# Designing a minibinder against a Lampropedia aestuarii OB-fold protein

This site asks a helical binder to cover β-strands and loops where nonpolar side chains, exposed backbone groups and arginines lie close together. Burying the nonpolar surface means taking water away from its polar neighbours too. The target is an OB-fold domain-containing protein from Lampropedia aestuarii, possibly a single domain of it. All structures and effects on binding here come from computer prediction, not measurement.

Target sequence: MTNPPSSIHPVPALTQPYEEGLQAGVVRYQVCNCCGQAQTLARYACFACQATTLQWQDACGLGTVRAVTEVIRAPSEEFKALAPYTLVLVELQEGFRLMAHGQAGVRIGQRVQCTFFTLAGRTLLQCIAHDSA

Starting 83-residue binder: SESLKEEIIKILEELAKKMKKEGKPKSAYRALKQLIKTAKKAKFDSPEDFFDFIEQYLQYYGPGDEEVEKLKFYIIFIIKVQQ

Co-folded model of the target and the binder:
Amino acid sequence: MTNPPSSIHPVPALTQPYEEGLQAGVVRYQVCNCCGQAQTLARYACFACQATTLQWQDACGLGTVRAVTEVIRAPSEEFKALAPYTLVLVELQEGFRLMAHGQAGVRIGQRVQCTFFTLAGRTLLQCIAHDSA
Amino acid sequence: SESLKEEIIKILEELAKKMKKEGKPKSAYRALKQLIKTAKKAKFDSPEDFFDFIEQYLQYYGPGDEEVEKLKFYIIFIIKVQQ
């Protein structure tokens, strides 16, 4: 009788490079040394090929909106004063997807860049329109 | 793509009903209802985008009470099985 995987959530030690990156104003992500797959939600293995040789890299911060929603009522007290706010799923040009806050009015397919803000002691991402030069 | 979103939402709604039947705290299934409302408003092009959105949305907010965290784990697990 085989049980489900041991964890769906990132463990704190696995997410430390990502959290340190945010505090330094950079988005960090994992790349598989075996197949080149980029991923987020820090894991101990590549989700595509199951190899365990992963390395962290810095993302450039540019991407494209793939999903967008509006949060009218925050599900947690920390975000209550921010509501209503926009959440996006952004695909960074390095080939991984990340949830972030979004500039109001952002649409699927729009080019965006990551910026950083602090809320209740946490550094979070906000994607804003990137119209190029 | 829209039909797949509707199927996932039905699964989430059935989980909320099951939690109510099992006597879970009202805050736990009301929090799931807030997630469902937000997910229904989500715009996306592909089923994979919706799956990634839900997985990351569930993990985006900090830890709640134990019952809520068990629900998040269960939902992420069934979503991963669907992929």
């Amino acid at each position: 009788m085989t049980n489900p995987p041991s964890s769906i959530h990132p463990v704190p030690a696995l997410t430390q490079p990502y959290e340190e990156g945010l505090q330094a104003g950079v988005v960090r992500y994992q790349v598989c040394n075996c197949c080149g797959q980029a991923q987020t939600l820090a894991r101990y293995a590549c989700f595509a090929c199951q190899a365990t040789t992963l390395q962290w890299q810095d993302a450039c911060g540019l991407g494209t909106v793939r999903a967008v929603t509006e949060v009218i009522r925050a599900p947690s007290e920390e975000f209550k004063a921010l509501a209503p706010y926009t959440l996006v799923l952004v695909e960074l040009q390095e080939g991984f997807r990340l949830m972030a806050h979004g500039q109001a009015g952002v649409r699927i397919g729009q080019r965006v860049q990551c910026t950083f803000f602090t809320l209740a002691g946490r550094t979070l991402l906000q994607c804003i329109a990137h119209d190029s030069a | 793509s829209e039909s797949l979103k509707e199927e996932i939402i039905k699964i989430l709604e059935e989980l909320a009903k099951k939690m109510k039947k099992e006597g879970k705290p009202k805050s736990a299934y009301r929090a799931l209802k807030q997630l469902i409302k937000t997910a229904k408003k989500a715009k996306f092009d592909s089923p994979e985008d919706f799956f990634d959105f839900i997985e990351q949305y569930l993990q985006y907010y900090g830890p709640g009470d134990e019952e809520v965290e068990k629900l998040k784990f269960y939902i992420i697990f069934i979503i991963k099985v669907q992929q």

Each variant changes the binder and is compared with the baseline, the best design up to that point.

## Variant 1

The changes are p.Thr38Gln, p.Phe53His and p.Lys72Ser. Binder Thr38 and Phe53 both rest on target Thr69, Thr38 adding a backbone hydrogen bond and Phe53 reaching Met99. Lys72 only grazes target His9.

The set is predicted to destabilize the complex severely and is dropped. No reliable binding pose emerges, so the new contacts are unknown. A more polar covering over target Thr69 and Met99 may be the cause.

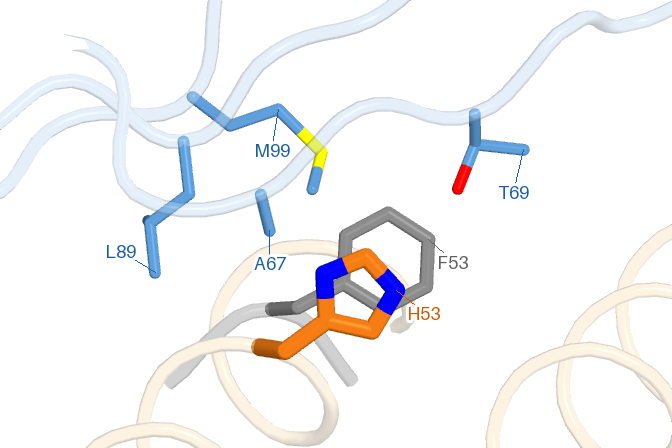
The p.Phe53His change near target Thr69 and Met99, with the old side chain gray, the new one orange and target residues blue. Here and below, any dashes link polar atoms that lie close in one sampled model; some don't hold up in repeat predictions, and the text doesn't count them.

## Variant 2

This variant combines p.Lys43Glu, p.Glu55Leu and p.Asp65Tyr. Binder Lys43, in a loop, pairs backbone to backbone with target Val68. Glu55, in helix 3, touches target Leu41 and forms a salt bridge with Arg43. Asp65 has no lasting contact.

Together they are expected to help, and all three enter the baseline. The pose shifts: Glu43 keeps the pairing and reaches target Ile108, Leu55 lies against Leu41 without the salt bridge, and Tyr65 brushes Ser7. Binder Asp45 gains backbone pairing and a salt bridge with target Arg66. Longer pairing along this strand and a better nonpolar match for Leu41 are plausible reasons, though no change is isolated.

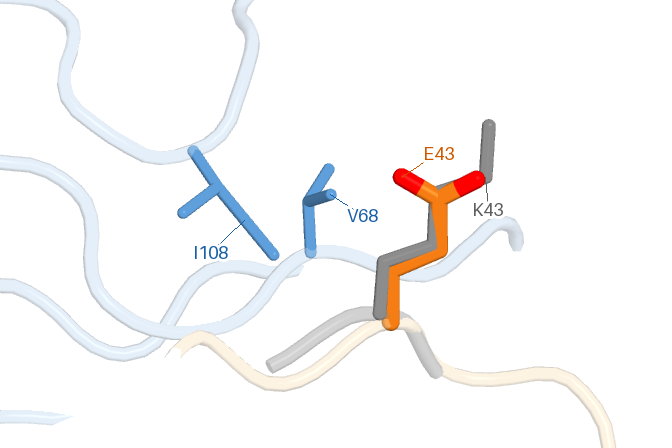
The p.Lys43Glu change beside target Val68 and Ile108.

## Variant 3

Both p.Gln59Tyr and p.Tyr61Ala lie in helix 3. Binder Gln59 touches target Leu41, while Tyr61 sits against Pro75 and Phe79 and hydrogen-bonds to Tyr85.

The pair is expected to hurt badly and is discarded. Tyr59 still meets target Leu41, and Ala61 still meets Pro75 and Phe79, but the Tyr85 bond disappears. The pose moves, breaking the backbone pairing with target Arg66. A methyl group probably fills too little of the space left by the ring.

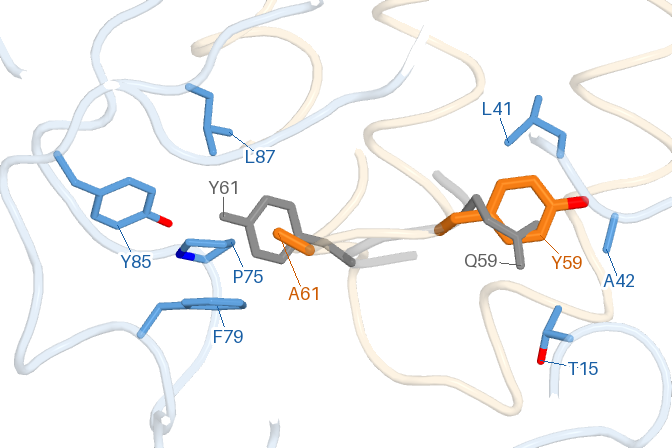
The p.Tyr61Ala and p.Gln59Tyr changes with target Leu41, Pro75, Phe79 and Tyr85.

## Variant 4

Arginines arrive through p.Leu55Arg, p.Tyr57Arg and p.Gly64Arg. Binder Leu55 covers target Leu41, Tyr57 covers Leu87 and Met99, and Gly64 skims Ser6.

A large destabilization is predicted, so the baseline stands. In a shifted pose, Arg55 approaches the like charge of target Arg43, Arg57 retains only Met99, and Arg64 grazes Ser7 and Ile8. Repulsion and placing charge on a nonpolar patch probably both contribute.

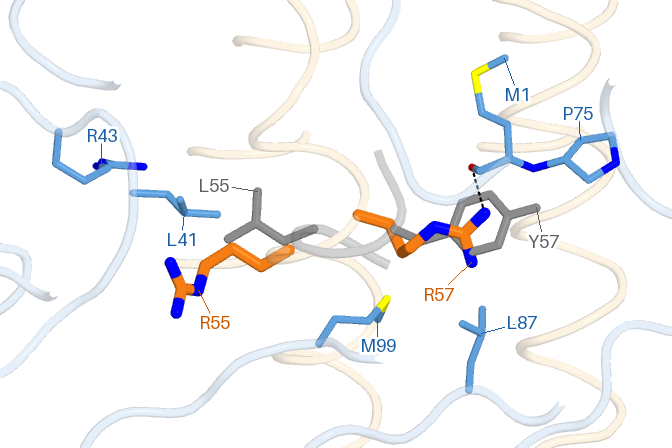
The p.Tyr57Arg and p.Leu55Arg changes with target Leu41, Arg43, Leu87 and Met99.

## Variant 5

Here p.Leu55Glu accompanies p.Gln56Asn and p.Gly64Ser. Binder Leu55 touches target Leu41, and Gly64 is marginal. Gln56 lies against target Leu89, Leu98 and Met99 and hydrogen-bonds to the backbone of Arg97 and Met99.

These changes are expected to hurt and are not kept. Glu55 restores the salt bridge to target Arg43, but the shorter Asn56 loses Leu98 and the backbone bonds, and Ser64 has no steady partner. Pairing with target Arg66 also lapses. The salt bridge apparently cannot offset the looser fit.

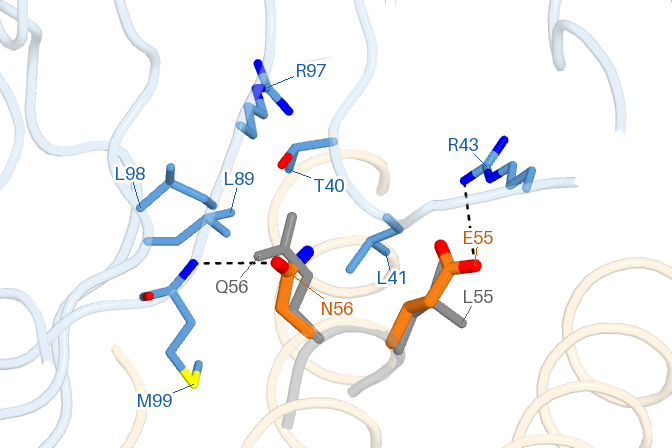
The p.Gln56Asn and p.Leu55Glu changes with target Leu41, Arg43 and the Arg97–Met99 strand.

## Variant 6

The changes p.Thr38Tyr and p.Glu43Val face one target strand, where binder Thr38 holds Thr69 and Glu43 contacts Val68 and Ile108.

The pair is predicted to destabilize the complex and is set aside. Tyr38 abandons target Thr69 for Val71 and hydrogen bonds to the backbone of Ile72 and Arg73. Val43 keeps its backbone pairing but stops packing against Val68. Close contact with this strand may be worth more than new bonds farther along.

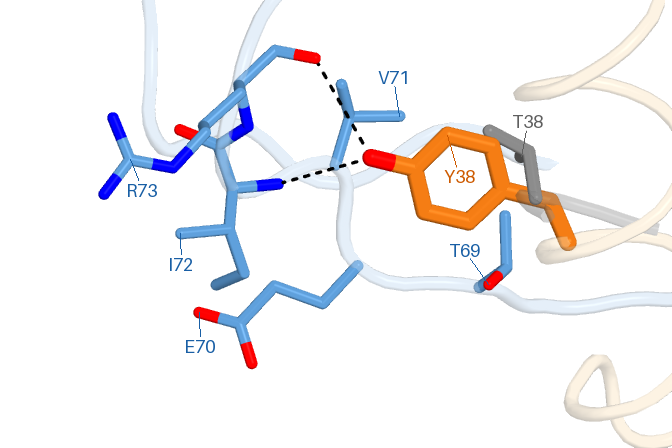
The p.Thr38Tyr change along target Thr69 to Arg73.

## Variant 7

This variant pairs p.Gln34Tyr with p.Ala42Ser. Binder Gln34, in helix 2, touches target Pro75, and loop residue Ala42 touches Thr69.

The prediction is a sharp destabilization, and neither change is retained. Tyr34 spreads over target Arg73, Ala74 and Pro75, hydrogen-bonding to Arg73. Ser42 bonds to target Thr69, while binder Thr38 loses its own bond there. That rearrangement may matter, but the contacts do not explain so large a penalty.

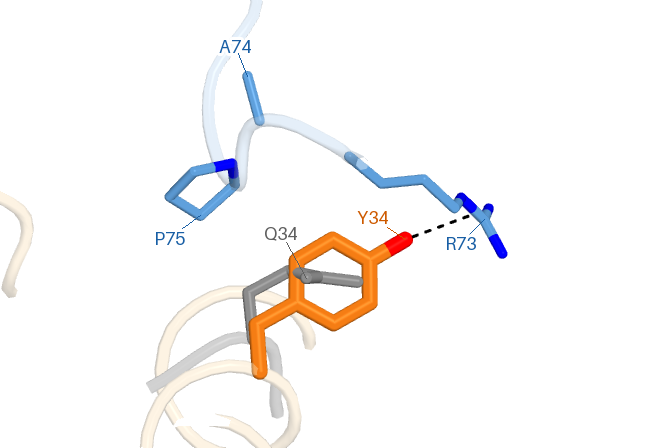
The p.Gln34Tyr change beside target Arg73, Ala74 and Pro75.

## Variant 8

Polar groups are removed by p.Lys41Met and p.Tyr60Phe. Binder Lys41 hydrogen-bonds to the backbone of target Glu70. Tyr60 contacts target Phe79 and Met99 and bonds to His101.

Predicted stability is essentially unchanged, as is the baseline. Met41 hardly reaches the target, and Phe60 keeps only Met99. Binder Tyr61 also loses its bond to target Tyr85. These hydrogen bonds seem to add little, perhaps because water can replace them.

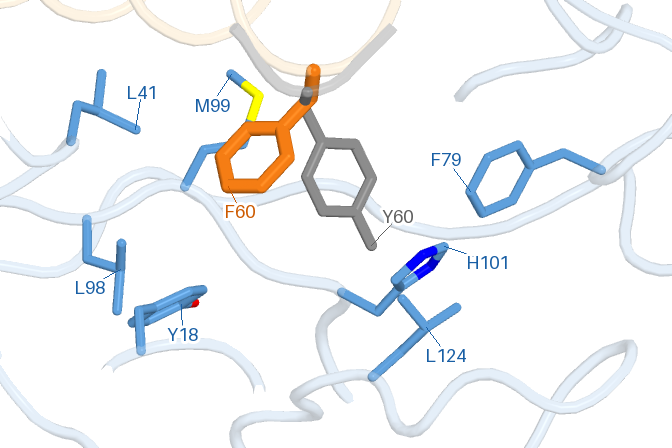
The p.Tyr60Phe change near target Phe79, Met99 and His101.

## Variant 9

The changes are p.Tyr57Gly and p.Ile79Tyr. Binder Tyr57 lies over target Leu87 and Met99, and Ile79, in helix 4, meets Phe47.

This combination is expected to hurt and goes no further. Gly57 scarcely touches target Met99, and Tyr79 finds no lasting partner. The likely cost is lost nonpolar packing at both places, and glycine may also loosen helix 3.

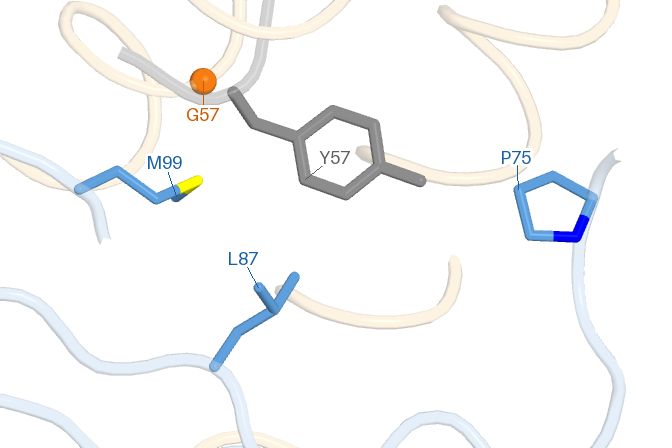
The p.Tyr57Gly change near target Pro75, Leu87 and Met99.

## Variant 10

Here p.Asp45Ala joins p.Gln56His. Binder Asp45 has backbone pairing and a salt bridge with target Arg66 and touches Ile108. Gln56 packs against target Leu89, Leu98 and Met99, with bonds to that region's backbone.

The pair is predicted to stabilize the complex and becomes part of the baseline. Ala45 preserves the pairing, while binder Asp49 takes over the salt bridge to target Arg66. His56 gives up the backbone bonds and contacts target Leu41, Leu89, Arg97 and Met99. Its flat ring may fill this space better, or removing a carboxylate may ease crowding of negative charges in the binder. Their shares cannot be separated.

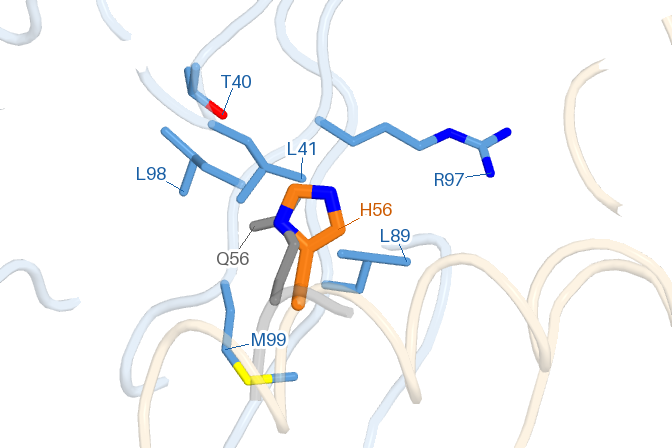
The p.Gln56His change among target Leu41, Leu89, Arg97 and Met99.

## Variant 11

This variant carries p.Ser46Asp and p.Gln59Trp. Binder Ser46 only brushes target Arg66, and Gln59 rests on Leu41.

It is expected neither to help nor to hurt, and is not adopted. Asp46 stays marginal, while Trp59 adds target Thr15 and Ala42. The extra contact seems to bring little, but room for a large ring here points to p.Tyr61Ala as the likelier problem in variant 3.

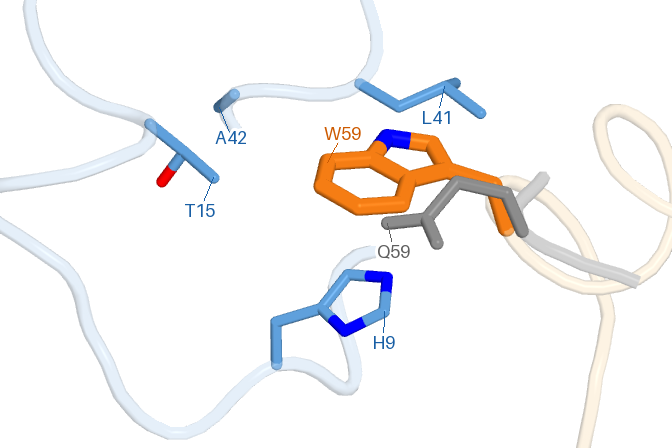
The p.Gln59Trp change near target Thr15, Leu41 and Ala42.

## Variant 12

The set comprises p.Thr38Ile, p.Tyr57Phe and p.Gly64Thr. Binder Thr38 holds target Thr69, Tyr57 covers Leu87 and Met99, and Gly64 has no steady contact.

No appreciable effect on stability is predicted, and the baseline remains. Ile38 keeps the backbone bond and adds target Val71, Phe57 keeps the old partners and adds Pro75, and Thr64 stays free. A β-branched shape at 38 and a ring at 57 appear to matter more than either hydroxyl.

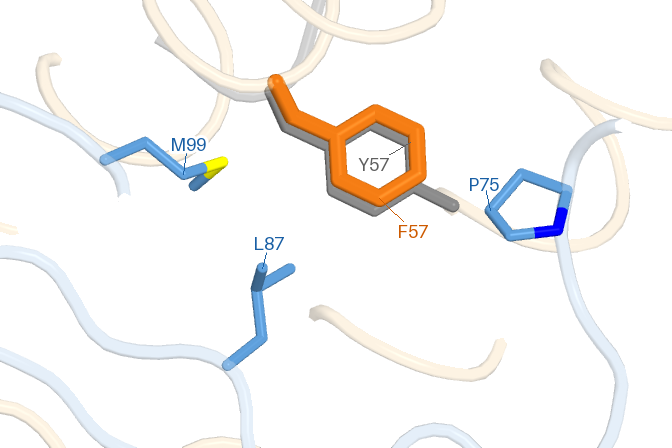
The p.Tyr57Phe change with target Pro75, Leu87 and Met99.

## Variant 13

Among the residues altered by p.Gln34Ser, p.Glu48Asp and p.Lys72Arg, only binder Gln34 steadily touches the target, at Arg73 and Pro75.

The changes are expected to hurt and are left behind. Ser34 reaches only target Pro75, and Asp48 and Arg72 stay off the interface. Shortening residue 34 is the most direct explanation, although serine and aspartate also favor helices less than the residues they replace.

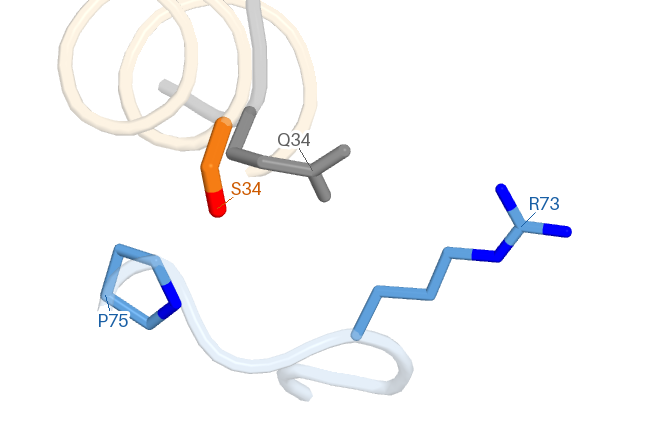
The p.Gln34Ser change beside target Arg73 and Pro75.

## Variant 14

This variant brings together p.Thr38Glu, p.Phe53Tyr and p.His56Trp. Binder Thr38 and Phe53 share target Thr69, with Phe53 also on Met99. His56 sits among target Leu41, Leu89, Arg97 and Met99.

Destabilization is predicted, so the baseline holds. Glu38 loses the backbone bond to target Thr69, while Tyr53 gains a hydrogen bond to that residue. Trp56 adds target Thr40, Leu98 and a bond to the Arg97 backbone. The contacts give no clear cause, though added polarity around Thr69 or crowding by tryptophan could contribute.

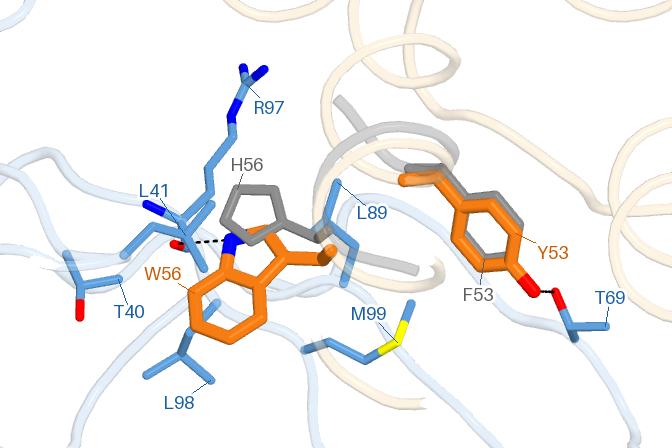
The p.His56Trp and p.Phe53Tyr changes with target Leu41, Thr69, Leu89, Arg97 and Met99.

## Variant 15

The changes are p.Asp49Leu and p.Tyr60Ala. Binder Asp49 forms salt bridges with target Arg66 and Arg97, while Tyr60 touches Phe79 and bonds to His101.

The expected effect is negligible, and neither is kept. Leu49 lies against both arginines, and Ala60 loses steady contact. Nonpolar packing may substitute for the salt bridges, and, as in variant 8, Tyr60 looks dispensable.

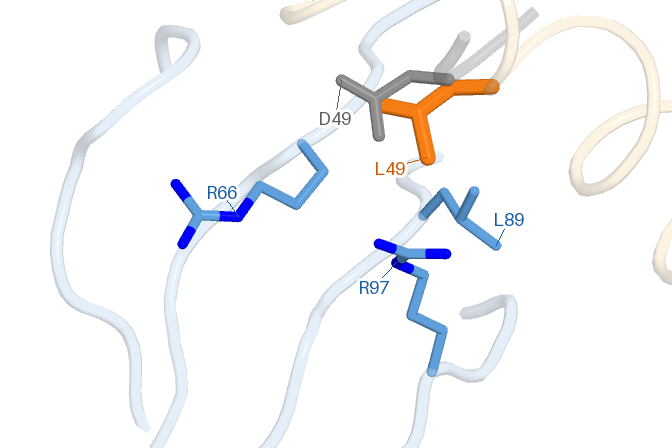
The p.Asp49Leu change near target Arg66, Leu89 and Arg97.

## Variant 16

Aromatic residues are replaced in p.Phe53Met and p.Tyr61Lys. Binder Phe53 spans target Thr69 and Met99. Tyr61 contacts target Pro75, Phe79 and Leu87 and bonds to Tyr85.

The pair is predicted to destabilize the complex and is dropped. The pose shifts, Met53 trades target Met99 for Ala67, and Lys61 leaves the nonpolar patch for a salt bridge with Glu19. That bridge probably cannot repay the lost ring packing.

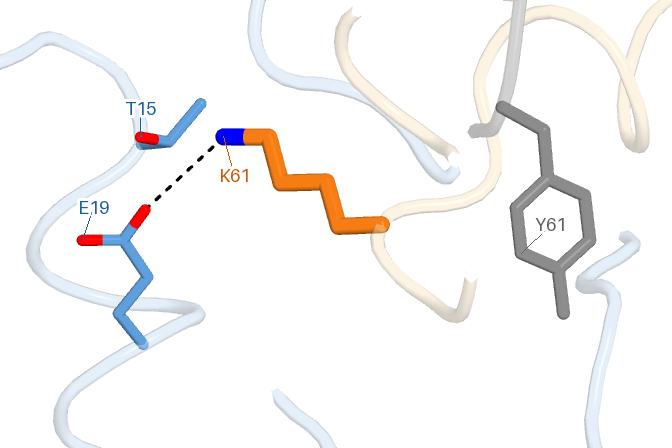
The p.Tyr61Lys change near target Thr15 and Glu19, with the old binder superimposed on the new pose.

## Variant 17

Here p.Asp52Leu comes with p.Lys80Arg. Binder Asp52 forms a salt bridge with target Arg97, and Lys80 grazes Phe47, Ala48 and Gln50.

The complex is predicted to be about as stable as before, and the baseline is retained. Leu52 stays against target Arg97, and Arg80 settles on Phe47. Again a salt bridge looks replaceable, though the new packing could mask a cost.

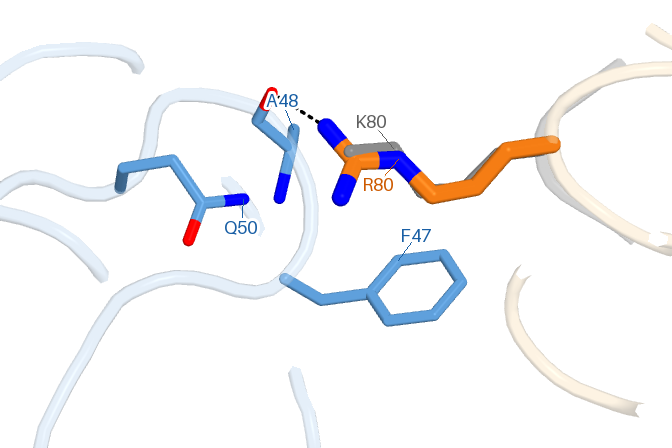
The p.Lys80Arg change near target Phe47, Ala48 and Gln50.

## The resulting design

The best design is variant 10, carrying p.Lys43Glu, p.Asp45Ala, p.Glu55Leu, p.Gln56His and p.Asp65Tyr. It is predicted to form a much more stable complex than the starting binder, and its interface is modelled with confidence.

Final sequence: SESLKEEIIKILEELAKKMKKEGKPKSAYRALKQLIKTAKKAEFASPEDFFDFILHYLQYYGPGYEEVEKLKFYIIFIIKVQQ

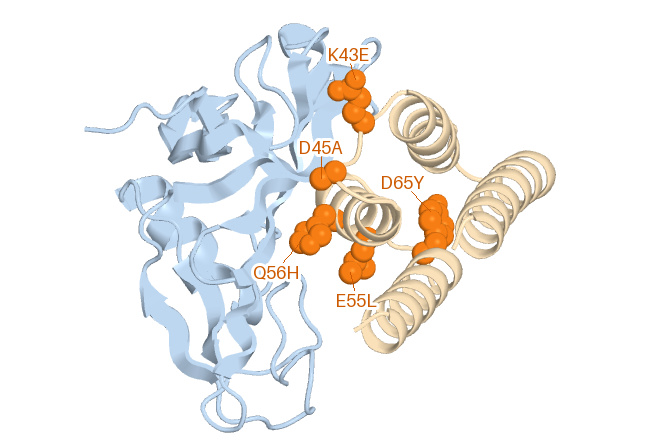
The whole final complex, with the target pale blue, the binder pale orange and side chains that differ from the start as orange spheres.

## What this target wants

Because changes come in groups, preferences at single positions are inferences. The predictions favor a nonpolar face on binder helix 3: phenylalanine at 53 over target Thr69 and Met99, tyrosine or phenylalanine at 57 over Leu87 and Met99, and tyrosine at 61 against Pro75 and Phe79. Leucine suits 55, beside target Leu41, and histidine suits 56, where variants with asparagine or tryptophan fare worse.

They also favor backbone pairing of binder Glu43 and Ala45 with target Val68 and Arg66. Nearby, the binder does best with threonine or isoleucine at 38, alanine at 42 and glutamine at 34. Binder positions 59 and 60 are permissive, and leucine can replace aspartate at either 49 or 52.

The predictions argue against positive charge near target Arg43, tiny or charged residues at binder 57 and 61, and new polar groups around target Thr69. Extra hydrogen bonds or salt bridges are not expected to help when they cost existing packing or strand pairing.